Refining a minibinder against a Microvirga serralysin-like protein

The starting design is a 69-residue helical minibinder that lays its second and third helices across the strands of its target, a peptidase M10 serralysin C-terminal domain-containing protein from Microvirga.

Target sequence, possibly a single domain of the protein: MGRITPKSDGTAKGTSGADTIIGSSLSNVFAGMGGSDSLRGGGGVDLIDGGSGNDRIYGDSGNDALAGGLGRDTLYGGSGSDFFAFDVKPTNSTADTIADFSVKYDTIILDKSIFKVAATSEGIMSSGAFWRGSKAHDADDRIIYDKSAGVLYYDPDGTGAKAAIQFAKLSKNLALTYKDFLIF

Starting design: MRKELEEAFDKYLKKAGNDESKKKLIRRIYNLAIYYYIVMKKKNGIKVEEDIKEIEKLLVYALEALLKD

Modelled complex:
Amino acid sequence: MGRITPKSDGTAKGTSGADTIIGSSLSNVFAGMGGSDSLRGGGGVDLIDGGSGNDRIYGDSGNDALAGGLGRDTLYGGSGSDFFAFDVKPTNSTADTIADFSVKYDTIILDKSIFKVAATSEGIMSSGAFWRGSKAHDADDRIIYDKSAGVLYYDPDGTGAKAAIQFAKLSKNLALTYKDFLIF
Amino acid sequence: MRKELEEAFDKYLKKAGNDESKKKLIRRIYNLAIYYYIVMKKKNGIKVEEDIKEIEKLLVYALEALLKD
Repeated sequence: MGRITPKSDGTAKGTSGADTIIGSSLSNVFAGMGGSDSLRGGGGVDLIDGGSGNDRIYGDSGNDALAGGLGRDTLYGGSGSDFFAFDVKPTNSTADTIADFSVKYDTIILDKSIFKVAATSEGIMSSGAFWRGSKAHDADDRIIYDKSAGVLYYDPDGTGAKAAIQFAKLSKNLALTYKDFLIF
Repeated sequence: MRKELEEAFDKYLKKAGNDESKKKLIRRIYNLAIYYYIVMKKKNGIKVEEDIKEIEKLLVYALEALLKD
């Protein structure tokens, strides 16, 4: 568990152990790999993959792309327009936290091979697939935001027999809509 | 630009050969770059084109670094 300084080209690759990687004002690409890592982009455009383990990821300033990966991760977009990618199969015990999601500036990306959600050809989620409530209200719901708990669920069949799966925690009472998601 | 990113991805994925852990990492980094490109292409802003060009260059450097071991 050491501090890793990015290479002059802006890249850094962690180890299988816990690492700390702190970027500069320049754009960076980080891969934490294994272990519970602390990854901070700094300024510029940063692409940060936590890897496995329970990671803490900070985009800081700039327009950043953050993926927690496997494990329970905590993500901070910081200032700018940031996006948070969910590209691993969710379980109730591994939900990530997006600590500072901004409905005005930020976007959640859901991997279409994992999240089966009705969307346009450009990845805009169907308004019928999104529901604000404690559970699905009809068979078309797929992404459910419980604003009182601050929780996002993926429900594979809406009001059907399959249980909803928590995949993220956000702030409570966000004005989240289907437009805050892209399915790719 | 998006086609250029896809061509880079295909090139580096082939260079990874049978190393599944490198392929997985390449795919994840590429996906982040594509997500960024798609979101930012839809936005108008003074720095959007500069940011996209920066990401394309950084992706190439990152993929080469990942292949070195």

On binder helix 2, R28 forms salt bridges with target D49 and D87, while L32 rests against target L47, D49, A65 and A67. Binder Y35 meets target A85, I109 and F184, and binder Y36 meets target V45, N63 and F83. On helix 3, I55 lies against target V45 and L47, and L58 and A62 both touch target V29.

Nothing here is measured in a lab: a model predicts the structures, and its rating of each interface decides the outcome. Each variant is built on and compared with the working design, the best so far. All replacements are in the binder.

1. L25E, Y36M and A65Q together underperform the starting design in silico. E25 puts a negative charge near target D49, while M36 leaves target V45 and picks up D64 and A65. Q65 reaches target K7, but binder K43 loses its hydrogen bond to target S81. Charge repulsion and the missing aromatic ring are both plausible costs, though this variant cannot separate them.

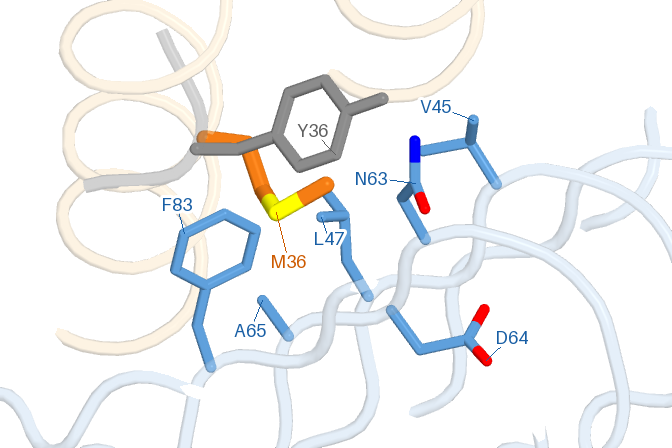
Y36M near target V45, N63, D64, A65 and F83, with the old side chain gray, the new one orange and target residues blue. In every panel, a dashed line is a polar contact in that particular model; the text follows the consensus of the predictions, so the two can differ.

2. I55W alone also underperforms in silico and is dropped. The isoleucine lies against target V45 and L47, whereas the tryptophan cannot be placed reliably. Its much larger side chain may not fit the space there.

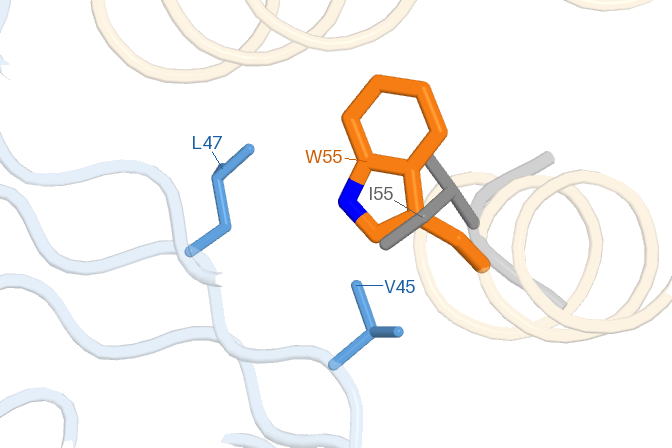
I55W beside target V45 and L47.

3. With R28F, L32E and Y61F, the design underperforms by a wide margin in silico. The model settles on no clear arrangement, leaving only the old contacts as clues. Phenylalanine cannot make the arginine's salt bridges, and glutamate brings charge to a largely nonpolar site bordering target D49. Either could hurt, and the effect of changing Y61 beside target D9 is unknown.

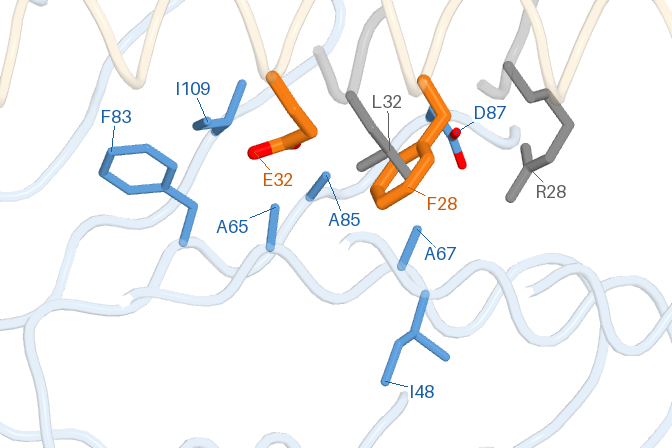
R28F and L32E with target I48, A65, A67, F83, A85, D87 and I109.

4. The variant carrying R28L, M40F and I55A badly underperforms in silico, and its placement is uncertain. Leucine offers no charge to target D49 and D87, alanine has less reach toward target V45 and L47, and phenylalanine adds bulk near target N63. Any of these might contribute.

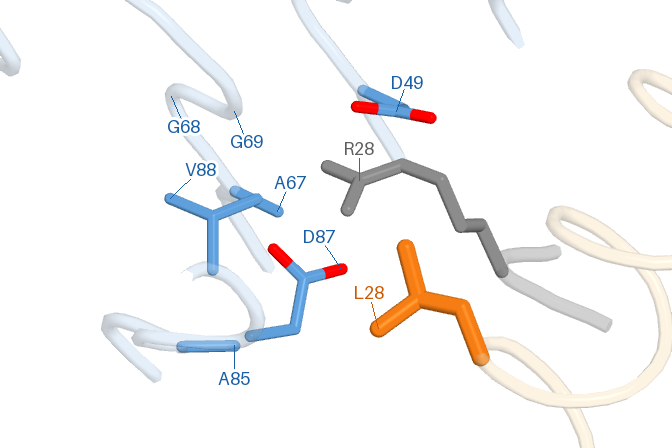
R28L near target D49, A67, G69 and D87.

5. L25F, Y36R, E54R and I55E give a design that heavily underperforms in silico. No dependable new contacts emerge. Binder Y36 and I55 normally cover a patch that includes target V45, L47 and F83, so charged groups, which prefer water, probably suit these positions poorly. The other two replacements may share the blame.

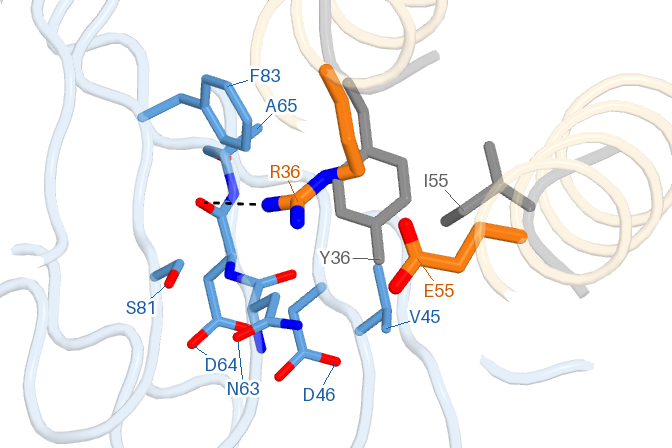
Y36R and I55E with target V45, D46, N63, D64 and F83.

6. Combining R28L, I38T, D51T and L66V likewise underperforms sharply in silico, so the start remains the working design. The modelled complex is too uncertain to read. Threonine offers target F184 less nonpolar surface than binder I38 does, but the recurring suspect is the removal of R28, shared with variants 3 and 4.

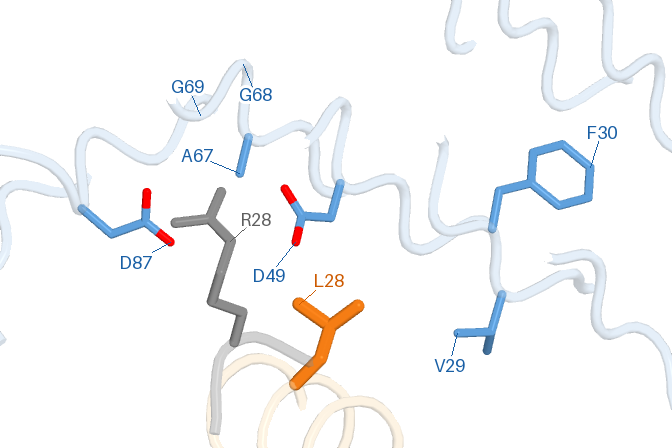
R28L shown with target D49, A67, G68, G69 and D87.

7. Y36F outperforms the start in silico and becomes the working design. The ring keeps its contacts with target V45, N63 and F83. Elsewhere, binder L32 gains contact with target I48, and binder D51 forms a hydrogen bond to target N63. Only a hydroxyl is removed, which suggests that this mostly nonpolar site prefers a plain ring.

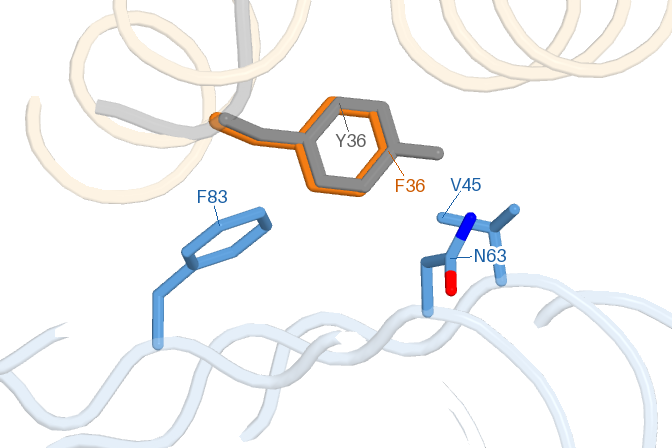
Y36F among target V45, N63 and F83.

8. The pair L32F and F36I greatly underperforms in silico and is discarded. Neither new side chain has a trustworthy position. Both are still hydrophobic, so shape is the likelier issue: a ring at 32 may crowd target L47, A65 and A67, while isoleucine at 36 may fail to span target V45 and F83.

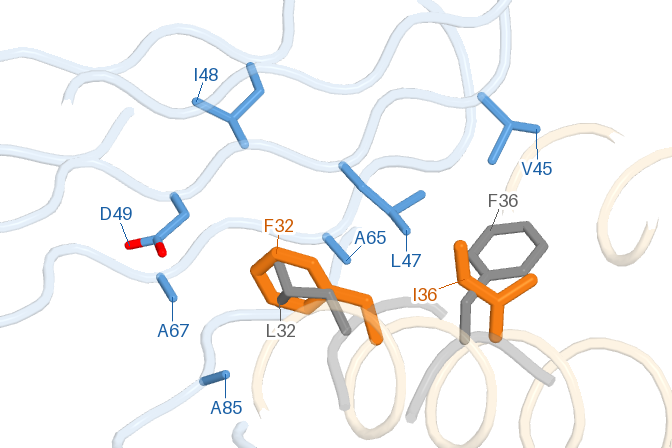
L32F and F36I with target V45, L47, D49, A65 and A67.

9. A62L with D69E underperforms the working design in silico. Locally both look useful, since L62 adds target T11 to its contact with V29, and E69 forms a salt bridge with target K13. On helix 2, some contacts appear, but binder F36 loses target N63 and binder M40 loses target F83. These mixed changes do not clearly explain the result, and neither replacement is kept.

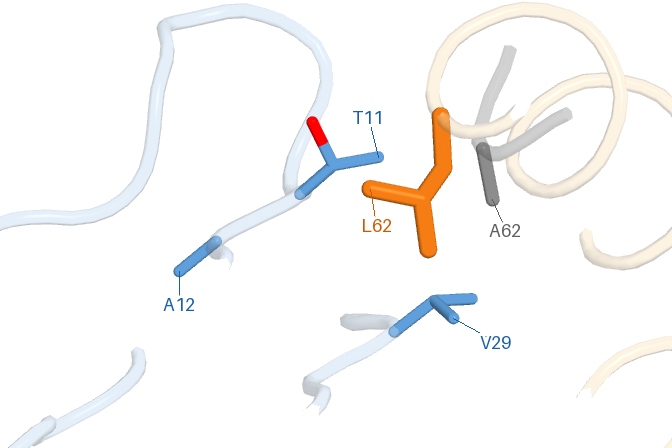
A62L beside target T11, A12 and V29.

10. Together, N31K, V39A, M40L and L66F outperform in silico, and all are carried forward. Where N31 has no steady partner, K31 forms a salt bridge with target D111. L66 only grazes target K13, but F66 spreads across target T11, A12, K13, V29 and A31. A39 and L40 stay against target F83, while binder I55 loosens from target V45 and L47. The new charge pair and broader ring contact are likely contributors, though neither is tested alone.

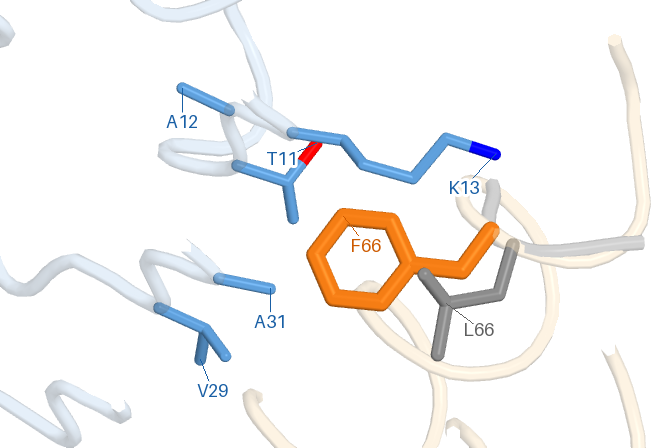
L66F against target T11, A12, K13, V29 and A31.

11. Adding Y35F and I38K yields a variant that outperforms in silico and takes over as the working design. F35 gives up the tyrosine's hydrogen bond to target D111 and its contact with A85, yet still touches target I109, D111 and F184. K38 stays against target F184, probably through the nonpolar stem of its side chain, and binder K42 joins it there. The hydrogen bond appears dispensable, but the gain cannot be assigned to either replacement.

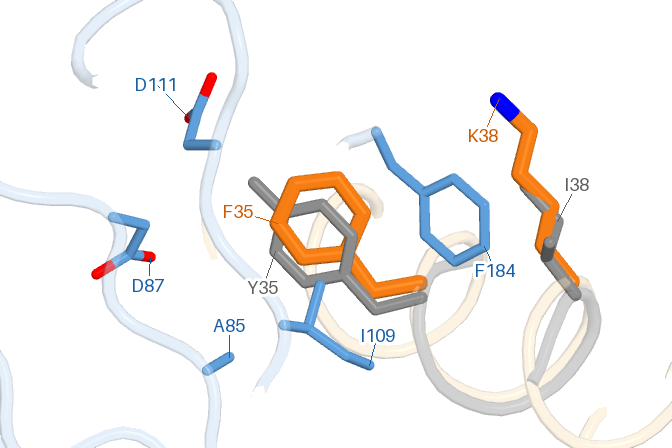
Y35F and I38K with target A85, D87, I109, D111 and F184.

12. E7N performs about level with the working design in silico and is not adopted. The position is on helix 1, where neither side chain holds a steady contact with the target, so little change is unsurprising.

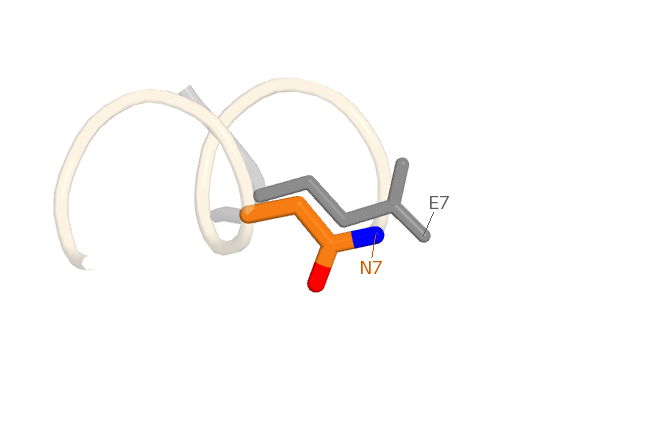
E7N, with no target residue close enough to draw.

13. With K3H, A33G and A65S, the design outperforms in silico, and all three are retained. A65 simply rests on target T11, whereas the serine hydroxyl makes hydrogen bonds to target K7 and T11. Position 3 still has no steady contact, and position 33 still just brushes target L47. Elsewhere, binder R28 and L32 settle against target D49 and binder K43 hydrogen-bonds to the backbone of target Y105, while some other contacts lapse. The serine offers the most direct explanation, although the other replacements may contribute.

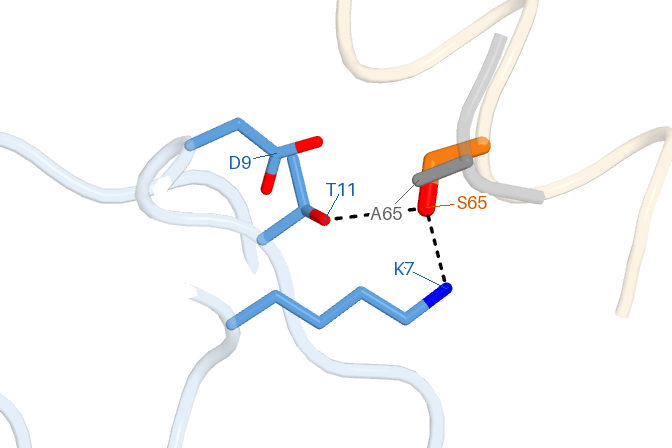
A65S near target K7, D9 and T11.

14. R28H, K31L, L40F and I55V underperform severely in silico, leaving the working design unchanged. H28 makes hydrogen bonds to target D49 and D87 in place of salt bridges, and L31 loses the lysine's salt bridges to target D87 and D111. F40 adds contact with target N63, and V55 sits against target V45 and L47. The added packing apparently cannot make up for removing two positive charges from this acidic patch.

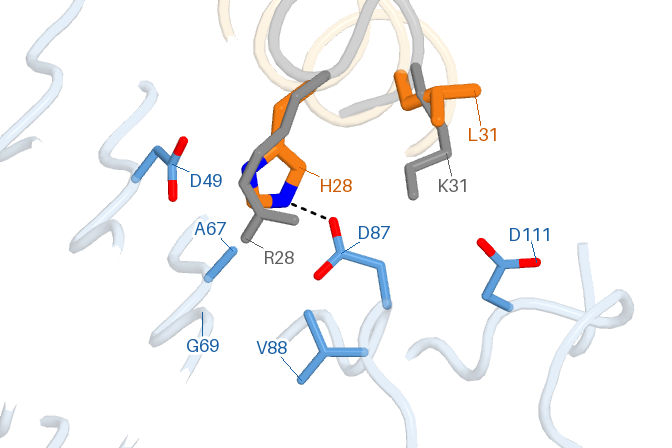
R28H and K31L near target D49, D87 and D111.

15. F9Y and L67A roughly match the working design in silico and are left out. Neither position, on helix 1 and helix 3 respectively, engages the target steadily before or after. Binder I29 regains contact with target V29, without evident benefit.

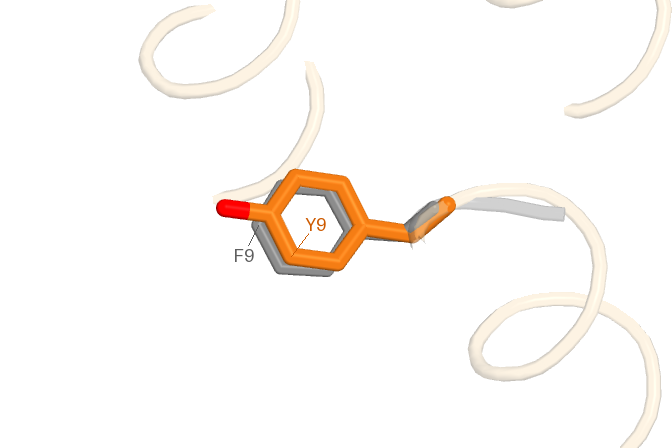
F9Y, with no target residue within drawing range.

The best design overall is variant 13, which far outperforms the start in silico and has a confidently predicted interface. It carries K3H, N31K, A33G, Y35F, Y36F, I38K, V39A, M40L, A65S and L66F.

Final design: MRHELEEAFDKYLKKAGNDESKKKLIRRIYKLGIFFYKALKKKNGIKVEEDIKEIEKLLVYALESFLKD

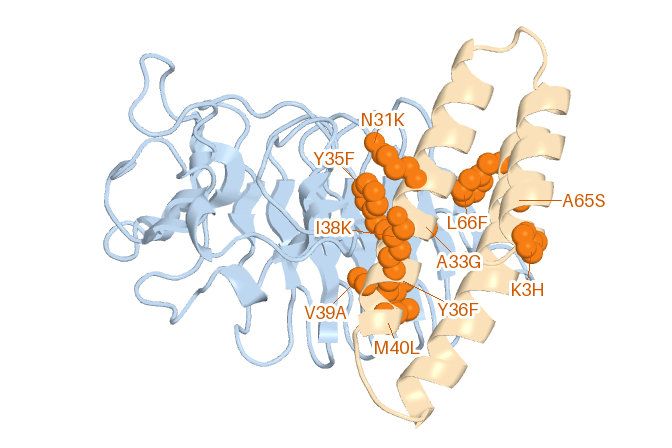
The whole final complex, with the target pale blue, the binder pale orange and side chains that differ from the start as orange spheres.

The predictions favor a binder whose second helix pairs positive charge with well-fitted nonpolar side chains. Arginine at 28 and lysine at 31 face the acidic patch of target D49, D87 and D111. Leucine at 32 fits over target L47 and A67, phenylalanine at 35 covers target I109 and F184, and phenylalanine at 36 covers target V45, L47 and F83. Lysines at 38 and 42 also lie against target F184. On helix 3, the favored design has a small hydrogen-bonding residue at 65, toward target K7 and T11, and a broad ring at 66, over target K13, V29 and A31. Of the gains, only Y36F is isolated, so the rest are supported as combinations.

The predictions argue against tryptophan at 55 and, with less certainty about individual causes, against removing the charge at 28 or 31, placing an acid near target D49, putting charges at 32, 36 or 55, or enlarging 32 while removing the ring at 36. They also give no reason to prefer a replacement merely because it adds a contact, since the rest of the interface can shift in response.